# Substitutions in a minibinder against a DUF2383 domain-containing protein

The target is a DUF2383 domain-containing protein: MSELWRVLSGTQAAYETALDDLDDGAGKDLVSEITAMRKENIAQVEKYLSDAGIDTSALEEPERVYSALDWTSAGIEGSDGVEAQVRKYEADVLDAYDRAIEPYAAGDAELLFLTQQYEALSEKLGGLTPDRAAA

The starting minibinder: MTEKERLLARLKRLFEQVKQLQLKIVRSPSGGTPAEHARLEELSREFSRLGEEMQARYGNPEVTQYMHLMKVYDERFDRRMAKKAQ

Here is the predicted structure of the unmutated complex.
């Protein structure tokens, strides 16, 4: 759960920084939508960690694996470049959910909210046009 | 044991069988045999048939939860298999 929190928080921080510099358009709208969804998902994970007696303010922030450099060094231009970078981040996020889900059994309350968050993200990404890189 | 309880126990067993076979296939370097994929499809169809029947008859929240879990595990399976193909 703490690893998932670090990945969610790290990607969120990177997205928020990127939004300051992204041009208006479908790419920025996509990042804004994911950021809004992610804020709610982080809040649920933080509530679990708090209920378990884990203070997230005391957790060490992971290295800036997700950073503004991802958006500048990739030469991101237009909605296709933004979408490609989003898919790269969100692949890591889905992997983090996949690992977080694995230790729980059917009937565990944690599995319910984790699978709901996973499904919502997967549906958001499936609504994009991944096979149509010519956007 | 009631009929509802017996059917729910069967639904839970089918879910675990699908989950374990998905894991076996994902961990296989070859991506699973045709027989394993055929068995996975059979188990998934039986799970869906039973889940839909129980939802129609009982409207049980636990059945709804298991059907949601199966959808997520199927999506995770598809994602993992697509990564193996790359």
């Amino acid at each position: 759960m703490s690893e998932l929190w670090r990945v969610l928080s790290g990607t969120q921080a990177a997205y928020e920084t990127a939004l300051d510099d992204l041009d208006d358009g479908a790419g920025k709208d996509l990042v804004s939508e994911i950021t809004a969804m992610r804020k709610e998902n982080i809040a649920q994970v933080e509530k679990y960690l708090s209920d378990a007696g884990i203070d997230t303010s005391a957790l060490e922030e992971p290295e800036r694996v997700y950073s503004a450099l991802d958006w500048t060094s990739a030469g991101i231009e237009g909605s296709d470049g933004v979408e490609a970078q989003v898919r790269k981040y969100e692949a890591d996020v889905l992997d983090a959910y996949d690992r977080a889900i694995e230790p729980y059994a059917a009937g565990d309350a944690e599995l319910l909210f984790l699978t709901q968050q996973y499904e919502a993200l997967s549906e958001k990404l499936g609504g994009l046009t991944p096979d149509r890189a010519a956007a | 044991m009631t009929e509802k309880e017996r059917l729910l126990a069967r639904l839970k067993r089918l879910f675990e069988q699908v989950k374990q076979l998905q894991l076996k296939i994902v961990r296989s370097p070859s991506g699973g045999t045709p027989a394993e994929h055929a068995r996975l499809e059979e188990l998934s169809r039986e799970f869906s048939r039973l889940g839909e029947e129980m939802q129609a008859r009982y409207g049980n929240p636990e059945v709804t939860q298991y059907m949601h879990l199966m959808k997520v595990y199927d999506e995770r399976f598809d994602r993992r298999m697509a990564k193996k193909a790359q």

Every structure and binding outcome here is predicted from models of the complex, not measured.

## Leu69Asn and Arg80Ala

Problem: The starting design is our first reference. On its third helix, Leu69 rests against target Ala106, Leu111 and Thr115, and Arg80 forms a salt bridge with target Asp98. Could Leu69Asn with Arg80Ala weaken the interaction?

Solution: Yes, it likely weakens it greatly. The mutant has no reliable modelled placement. A polar amide in a greasy patch or the loss of a charge pair could each be responsible.

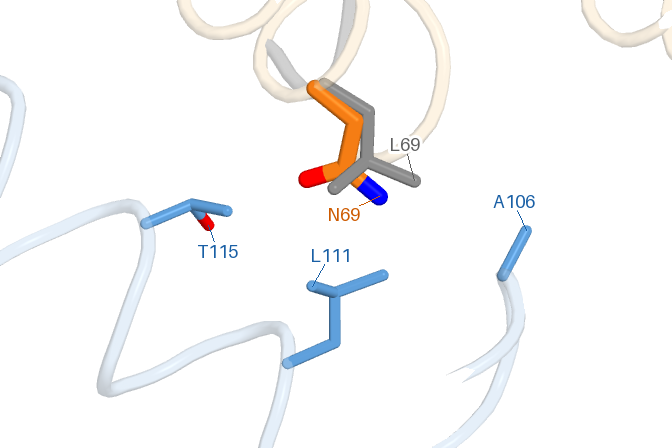
Leu69Asn overlaid on the reference pose near target Ala106, Leu111 and Thr115, with the old side chain gray, the new one orange and target residues blue. Only one of the repeated predictions is pictured each time, with dashes for its possible hydrogen bonds; the text goes by what most predictions agree on, which may be fewer bonds.

## Lys83Arg

Problem: Binder Lys83, on helix 3, pairs with target Asp95. Can you tell whether Lys83Arg damages the interface?

Solution: Yes, predicted binding suffers badly, and no convincing complex emerges. Arginine keeps the positive charge, so the contacts do not explain this result.

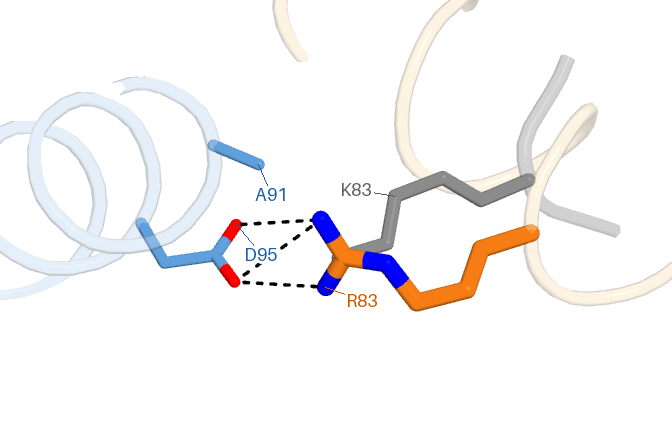
Lys83Arg beside target Ala91 and Asp95.

## Leu23Arg

Problem: Binder Leu23, on helix 1, makes no consistent target contact. What happens to binding with Leu23Arg?

Solution: Predicted binding improves, and this mutant becomes the reference. Arg23 forms a salt bridge with target Glu102, while binder Arg76 and Arg79 gain bridges to target Glu102 and Asp98, respectively. The added positive charge probably suits this acidic patch.

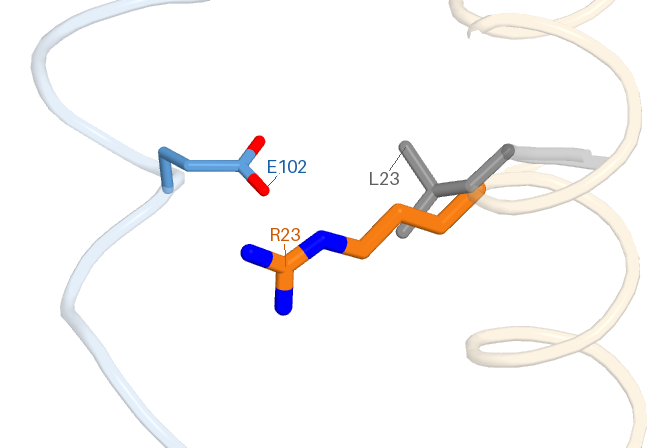
Leu23Arg beside target Glu102.

## Tyr73Ile and Arg76Glu

Problem: On binder helix 3, Tyr73 touches target Ile101. Binder Arg76 pairs with target Asp98 and Glu102, hydrogen-bonds to the Asp98 backbone and lies against Ile101 and Tyr118. True or false: Tyr73Ile with Arg76Glu would cost some binding.

Solution: True; the predicted loss is large, and the binder's position becomes uncertain. Glu76 is plausibly repelled by the target's acids, though removing the aromatic ring may also matter.

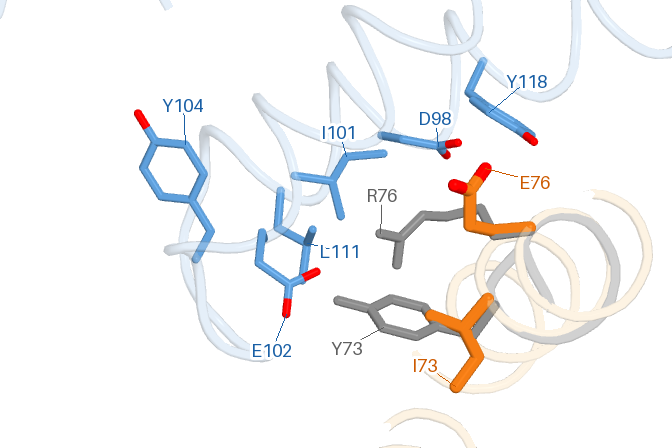
Tyr73Ile and Arg76Glu overlaid on the reference pose near target Asp98, Ile101, Glu102 and Tyr118.

## Phe15Asp and Lys71Ile

Problem: Binder Phe15, on helix 1, contacts target Ala106. Binder Lys71, on helix 3, forms salt bridges with target Glu119 and Glu123. Could Phe15Asp with Lys71Ile weaken the interaction?

Solution: Yes, severe weakening is predicted, with no dependable docking. One substitution puts charge on a nonpolar contact and the other removes charge from an ionic one, so either could be to blame.

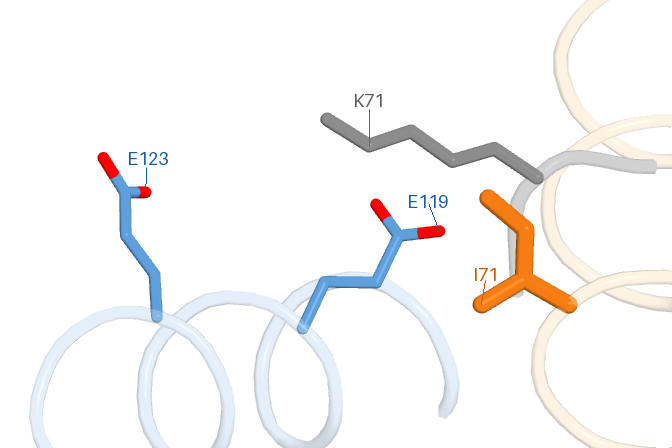
Lys71Ile beside target Glu119 and Glu123.

## Phe15Trp and Arg79Met

Problem: Binder Phe15 touches target Ala106. Binder Arg79, on helix 3, hydrogen-bonds to the target's Ala91 backbone, leans on Leu94 and pairs with Asp95 and Asp98. Would you say Phe15Trp with Arg79Met damages the interface?

Solution: Yes, binding is expected to suffer heavily, and the model finds no clear arrangement. Methionine cannot supply arginine's polar bonds, which may explain the loss, but the bulkier tryptophan could contribute.

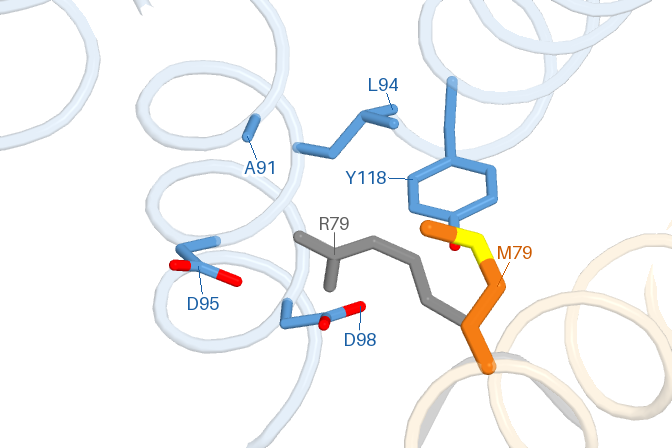
Arg79Met overlaid on the reference pose near target Ala91, Leu94, Asp95 and Asp98.

## Ala35Glu

Problem: Binder Ala35, on helix 2, has no lasting target contact. What happens when the binder carries Ala35Glu?

Solution: Predicted binding stays about level, and the substitution is not kept. Glu35 finds no partner on the target either, which probably makes its charge unimportant.

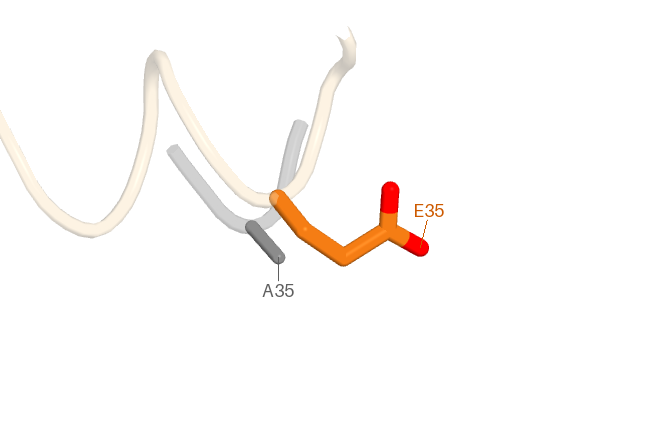
Ala35Glu, with no target residue close enough to draw.

## Val72Thr

Problem: Binder Val72, on helix 3, sits against target Thr115 and Tyr118. True or false: Val72Thr would cost some binding.

Solution: True; predicted binding falls. Thr72 keeps both contacts and adds hydrogen bonding to target Glu119, but binder Arg79 loses its bridge to target Asp98. Burying a hydroxyl means stripping away its water, a cost the new bonding may not repay.

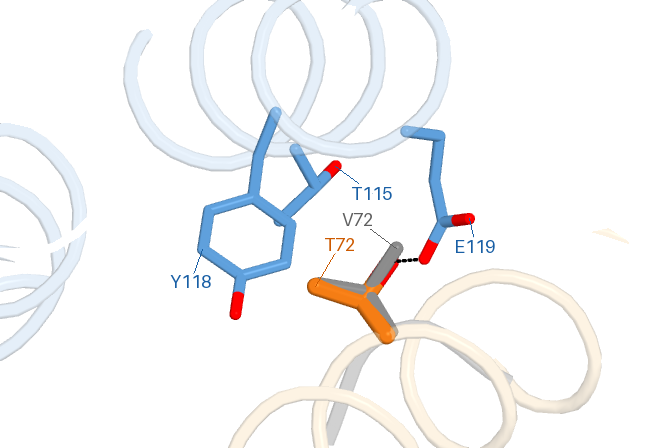
Val72Thr beside target Thr115, Tyr118 and Glu119.

## Tyr73Lys

Problem: Binder Tyr73 lies against target Ile101. Could Tyr73Lys weaken the interaction?

Solution: Yes, it is expected to weaken it sharply, leaving no credible placement. Although the target is acidic, this spot seems to prefer an aromatic ring to a positive charge.

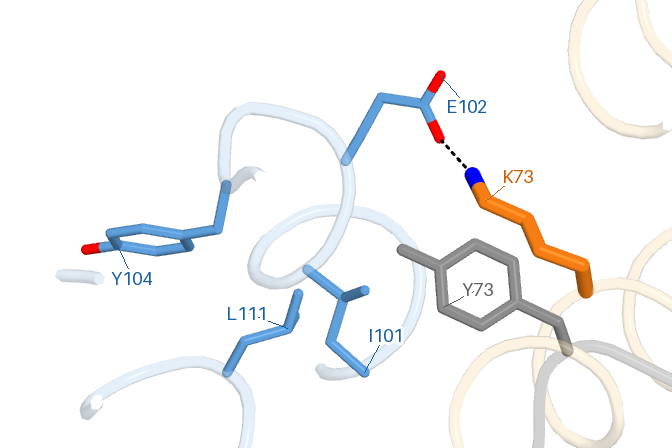
Tyr73Lys beside target Ile101, Glu102, Tyr104 and Leu111.

## Arg79Glu and Arg80Glu

Problem: In the reference, binder Arg79 contacts target Ala91, Leu94, Asp95 and Asp98, while binder Arg80 pairs with target Glu102. Can you tell whether Arg79Glu with Arg80Glu damages the interface?

Solution: Yes, computed binding suffers greatly, and the complex is poorly defined. Reversing both charges probably turns attraction to the target's acids into repulsion.

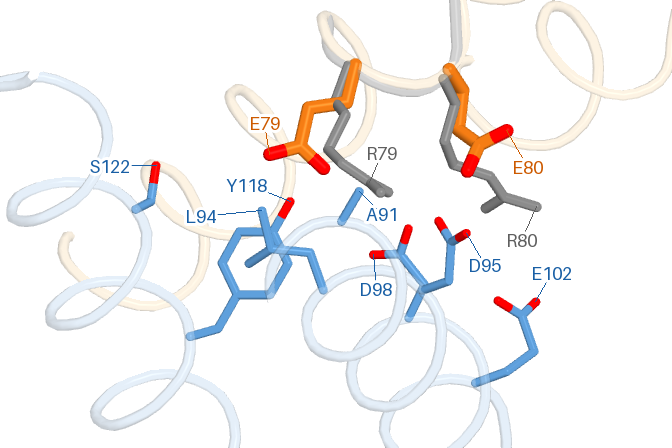
Arg79Glu and Arg80Glu overlaid on the reference pose near target Asp95, Asp98 and Glu102.

## Glu16His and Arg79Gln

Problem: Binder Glu16, on helix 1, grazes target Ala106, and binder Arg79 engages the patch around target Asp95. What happens to binding with Glu16His and Arg79Gln?

Solution: Predicted binding deteriorates steeply, with no trustworthy docking. Glutamine can hydrogen-bond but cannot form salt bridges, a plausible cause, although an effect of His16 cannot be excluded.

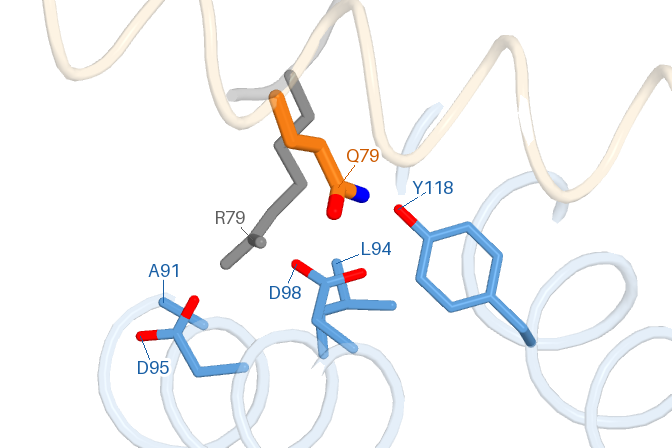
Arg79Gln overlaid on the reference pose near target Ala91, Leu94, Asp95 and Asp98.

## His68Phe and Leu69Ile

Problem: Binder His68, on helix 3, hydrogen-bonds to target Thr115 and Glu119 and lies against both and Gln116. Binder Leu69 touches target Ala106, Leu111 and Thr115. True or false: His68Phe with Leu69Ile would cost some binding.

Solution: False; a large gain is predicted, and this mutant becomes the reference. Phe68 keeps histidine's neighbours without the hydrogen bonds, and Ile69 retains only target Leu111. Binder Val72 now reaches target Glu119 and binder Tyr73 reaches target Leu111, while binder Lys71 stops packing against Glu119. A better nonpolar fit is a likely reason, but neither substitution can take the credit alone.

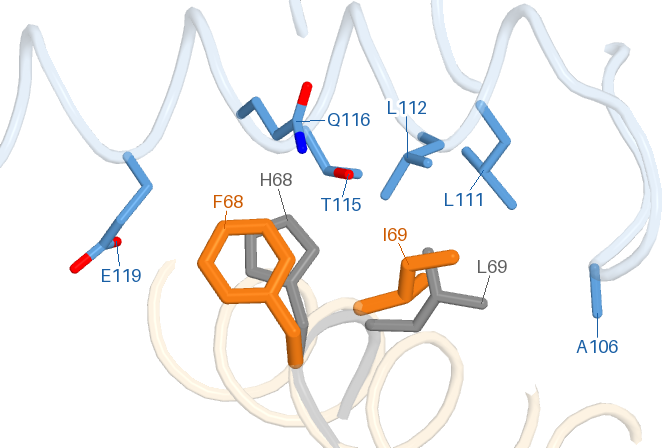
His68Phe and Leu69Ile beside target Ala106, Leu111, Thr115, Gln116 and Glu119.

## Phe68Asp

Problem: Binder Phe68 covers target Thr115, Gln116 and Glu119. Could Phe68Asp weaken the interaction?

Solution: Yes, the modelled interaction is far weaker. Asp68 holds no stable contact, and binder Val72 loses touch with target Glu119 as other contacts rearrange. Aspartate is probably too short to cover this surface and is likely repelled by Glu119.

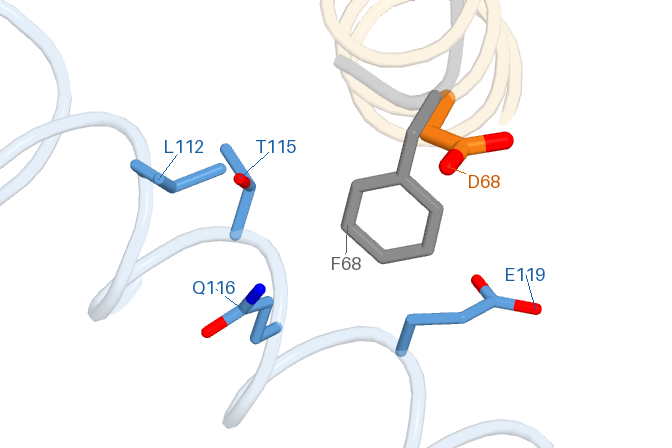
Phe68Asp beside target Leu112, Thr115, Gln116 and Glu119.

## Glu75Leu

Problem: Binder Glu75, on helix 3, lies close to target Glu119. Would you say Glu75Leu damages the interface?

Solution: No, predicted binding benefits, and this mutant becomes the reference. Leu75 only brushes target Tyr118, Glu119 and Ser122, so the gain probably owes more to removing repulsion between negative charges than to new packing.

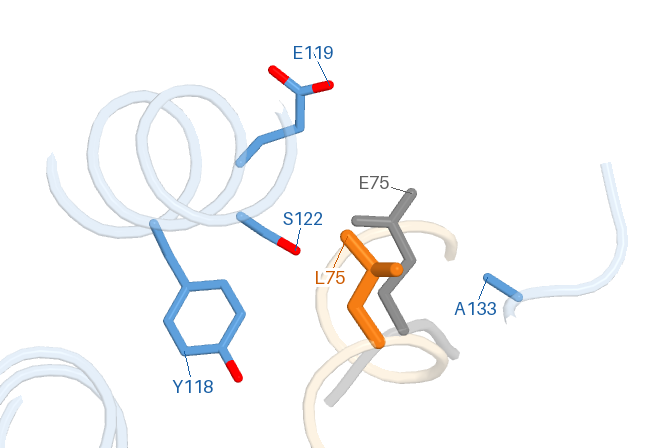
Glu75Leu beside target Tyr118, Glu119 and Ser122.

## Gln65Val

Problem: Binder Gln65, on helix 3, rests on target Leu112. What happens when the binder carries Gln65Val?

Solution: Binding is expected to stay level, and the reference keeps Gln65. Valine only skims Leu112, suggesting that this contact contributes little.

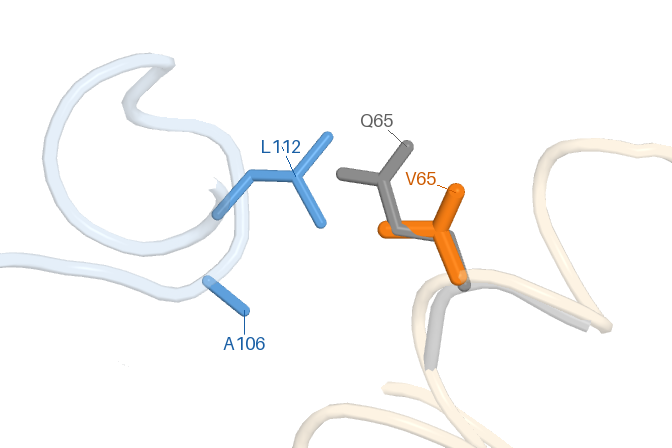
Gln65Val beside target Ala106 and Leu112.

## Val72Glu and Arg76His

Problem: Binder Val72 nestles against target Thr115, Tyr118 and Glu119, while binder Arg76 engages target Asp98, Ile101, Glu102 and Tyr118. True or false: Val72Glu with Arg76His would cost some binding.

Solution: True; much of the predicted binding is lost, and no reliable complex appears. Glu72 would bury an acid beside target Glu119, and histidine lacks arginine's reach and dependable charge. Both may hurt.

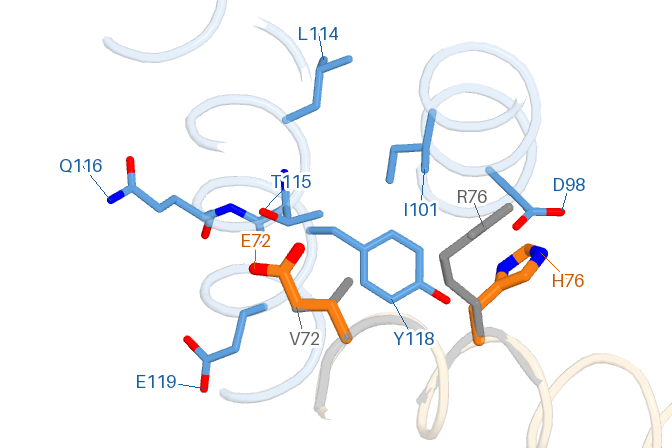
Val72Glu and Arg76His overlaid on the reference pose near target Asp98, Ile101, Thr115, Tyr118 and Glu119.

## Lys19Arg and Arg79Lys

Problem: Binder Lys19, on helix 1, hydrogen-bonds to the backbone of target Tyr104 in a loop. Binder Arg79 contacts target Ala91, Leu94 and Asp95. Could Lys19Arg with Arg79Lys weaken the interaction?

Solution: Yes, the predicted weakening is large. Arg19 has no consistent partner, and Lys79 only grazes target Leu94, Asp95 and Tyr118. Both charges are preserved, so side-chain length and hydrogen-bond geometry probably matter at one or both positions.

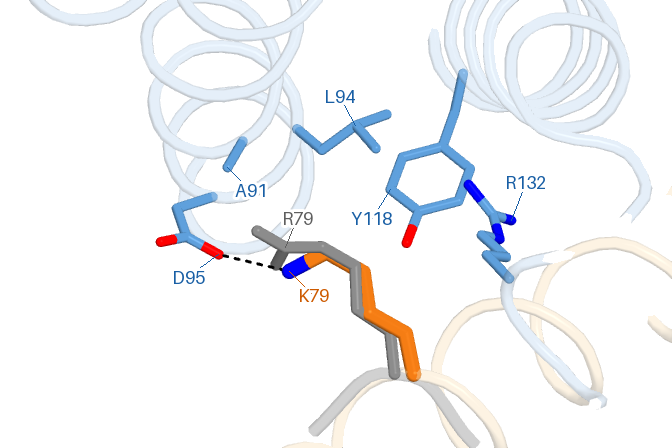
Arg79Lys beside target Ala91, Leu94, Asp95 and Tyr118.

## Asp78Pro

Problem: Binder Asp78, on helix 3, makes no persistent target contact. Can you tell whether Asp78Pro damages the interface?

Solution: Yes, predicted binding suffers severely, and the binder's placement is unresolved. Proline lacks the backbone amide hydrogen that a helix needs, so it probably distorts the stretch carrying binder Arg76, Arg79 and Arg80.

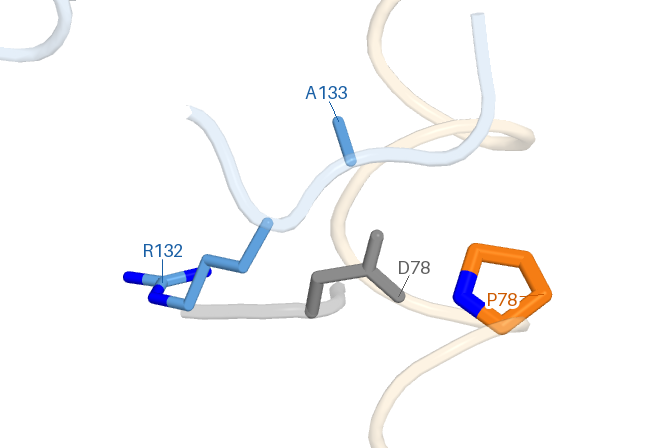
Asp78Pro overlaid on the reference pose near target Arg132 and Ala133.

## What this target wants from a binder

The best design carries Leu23Arg, His68Phe, Leu69Ile and Glu75Leu. Its interface is modelled with confidence, and it is predicted to bind far better than the start.

Its sequence: MTEKERLLARLKRLFEQVKQLQRKIVRSPSGGTPAEHARLEELSREFSRLGEEMQARYGNPEVTQYMFIMKVYDLRFDRRMAKKAQ

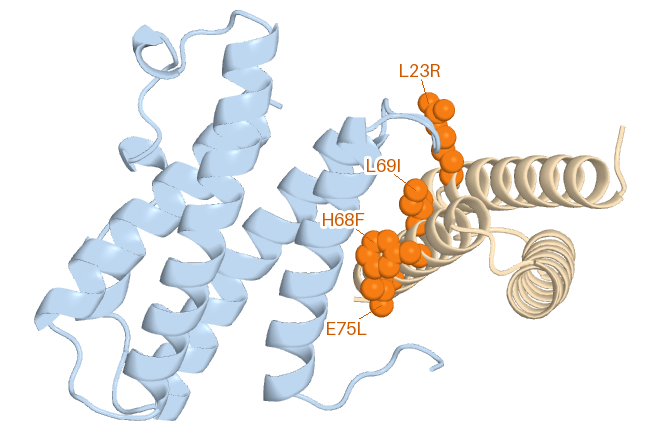
The whole final complex, with the target pale blue, the binder pale orange and side chains that differ from the start as orange spheres.

The predictions favor an intact binder helix 3 with a nonpolar middle and a positive end. In the middle, binder Phe68, Ile69, Val72 and Tyr73 cover the target around Ile101, Leu111, Thr115 and Tyr118. Aromatic rings are favored at positions 68 and 73, and branched nonpolar side chains at 69 and 72.

Toward the end, binder Arg76, Arg79, Arg80 and Lys83 meet the target's acidic Asp95, Asp98 and Glu102. The predictions favor keeping these exact residues, although the arginines are only ever changed alongside another position. Binder helix 1 adds support, with Arg23 at target Glu102, Lys19 at the target Tyr104 backbone and Phe15 at target Ala106. Binder positions 35 and 65 tolerate the substitutions tried.

The predictions disfavor acids facing target Glu119, as at binder positions 68 and 75, polar replacements in the nonpolar middle, and proline within helix 3. They also caution against treating lysine and arginine as interchangeable.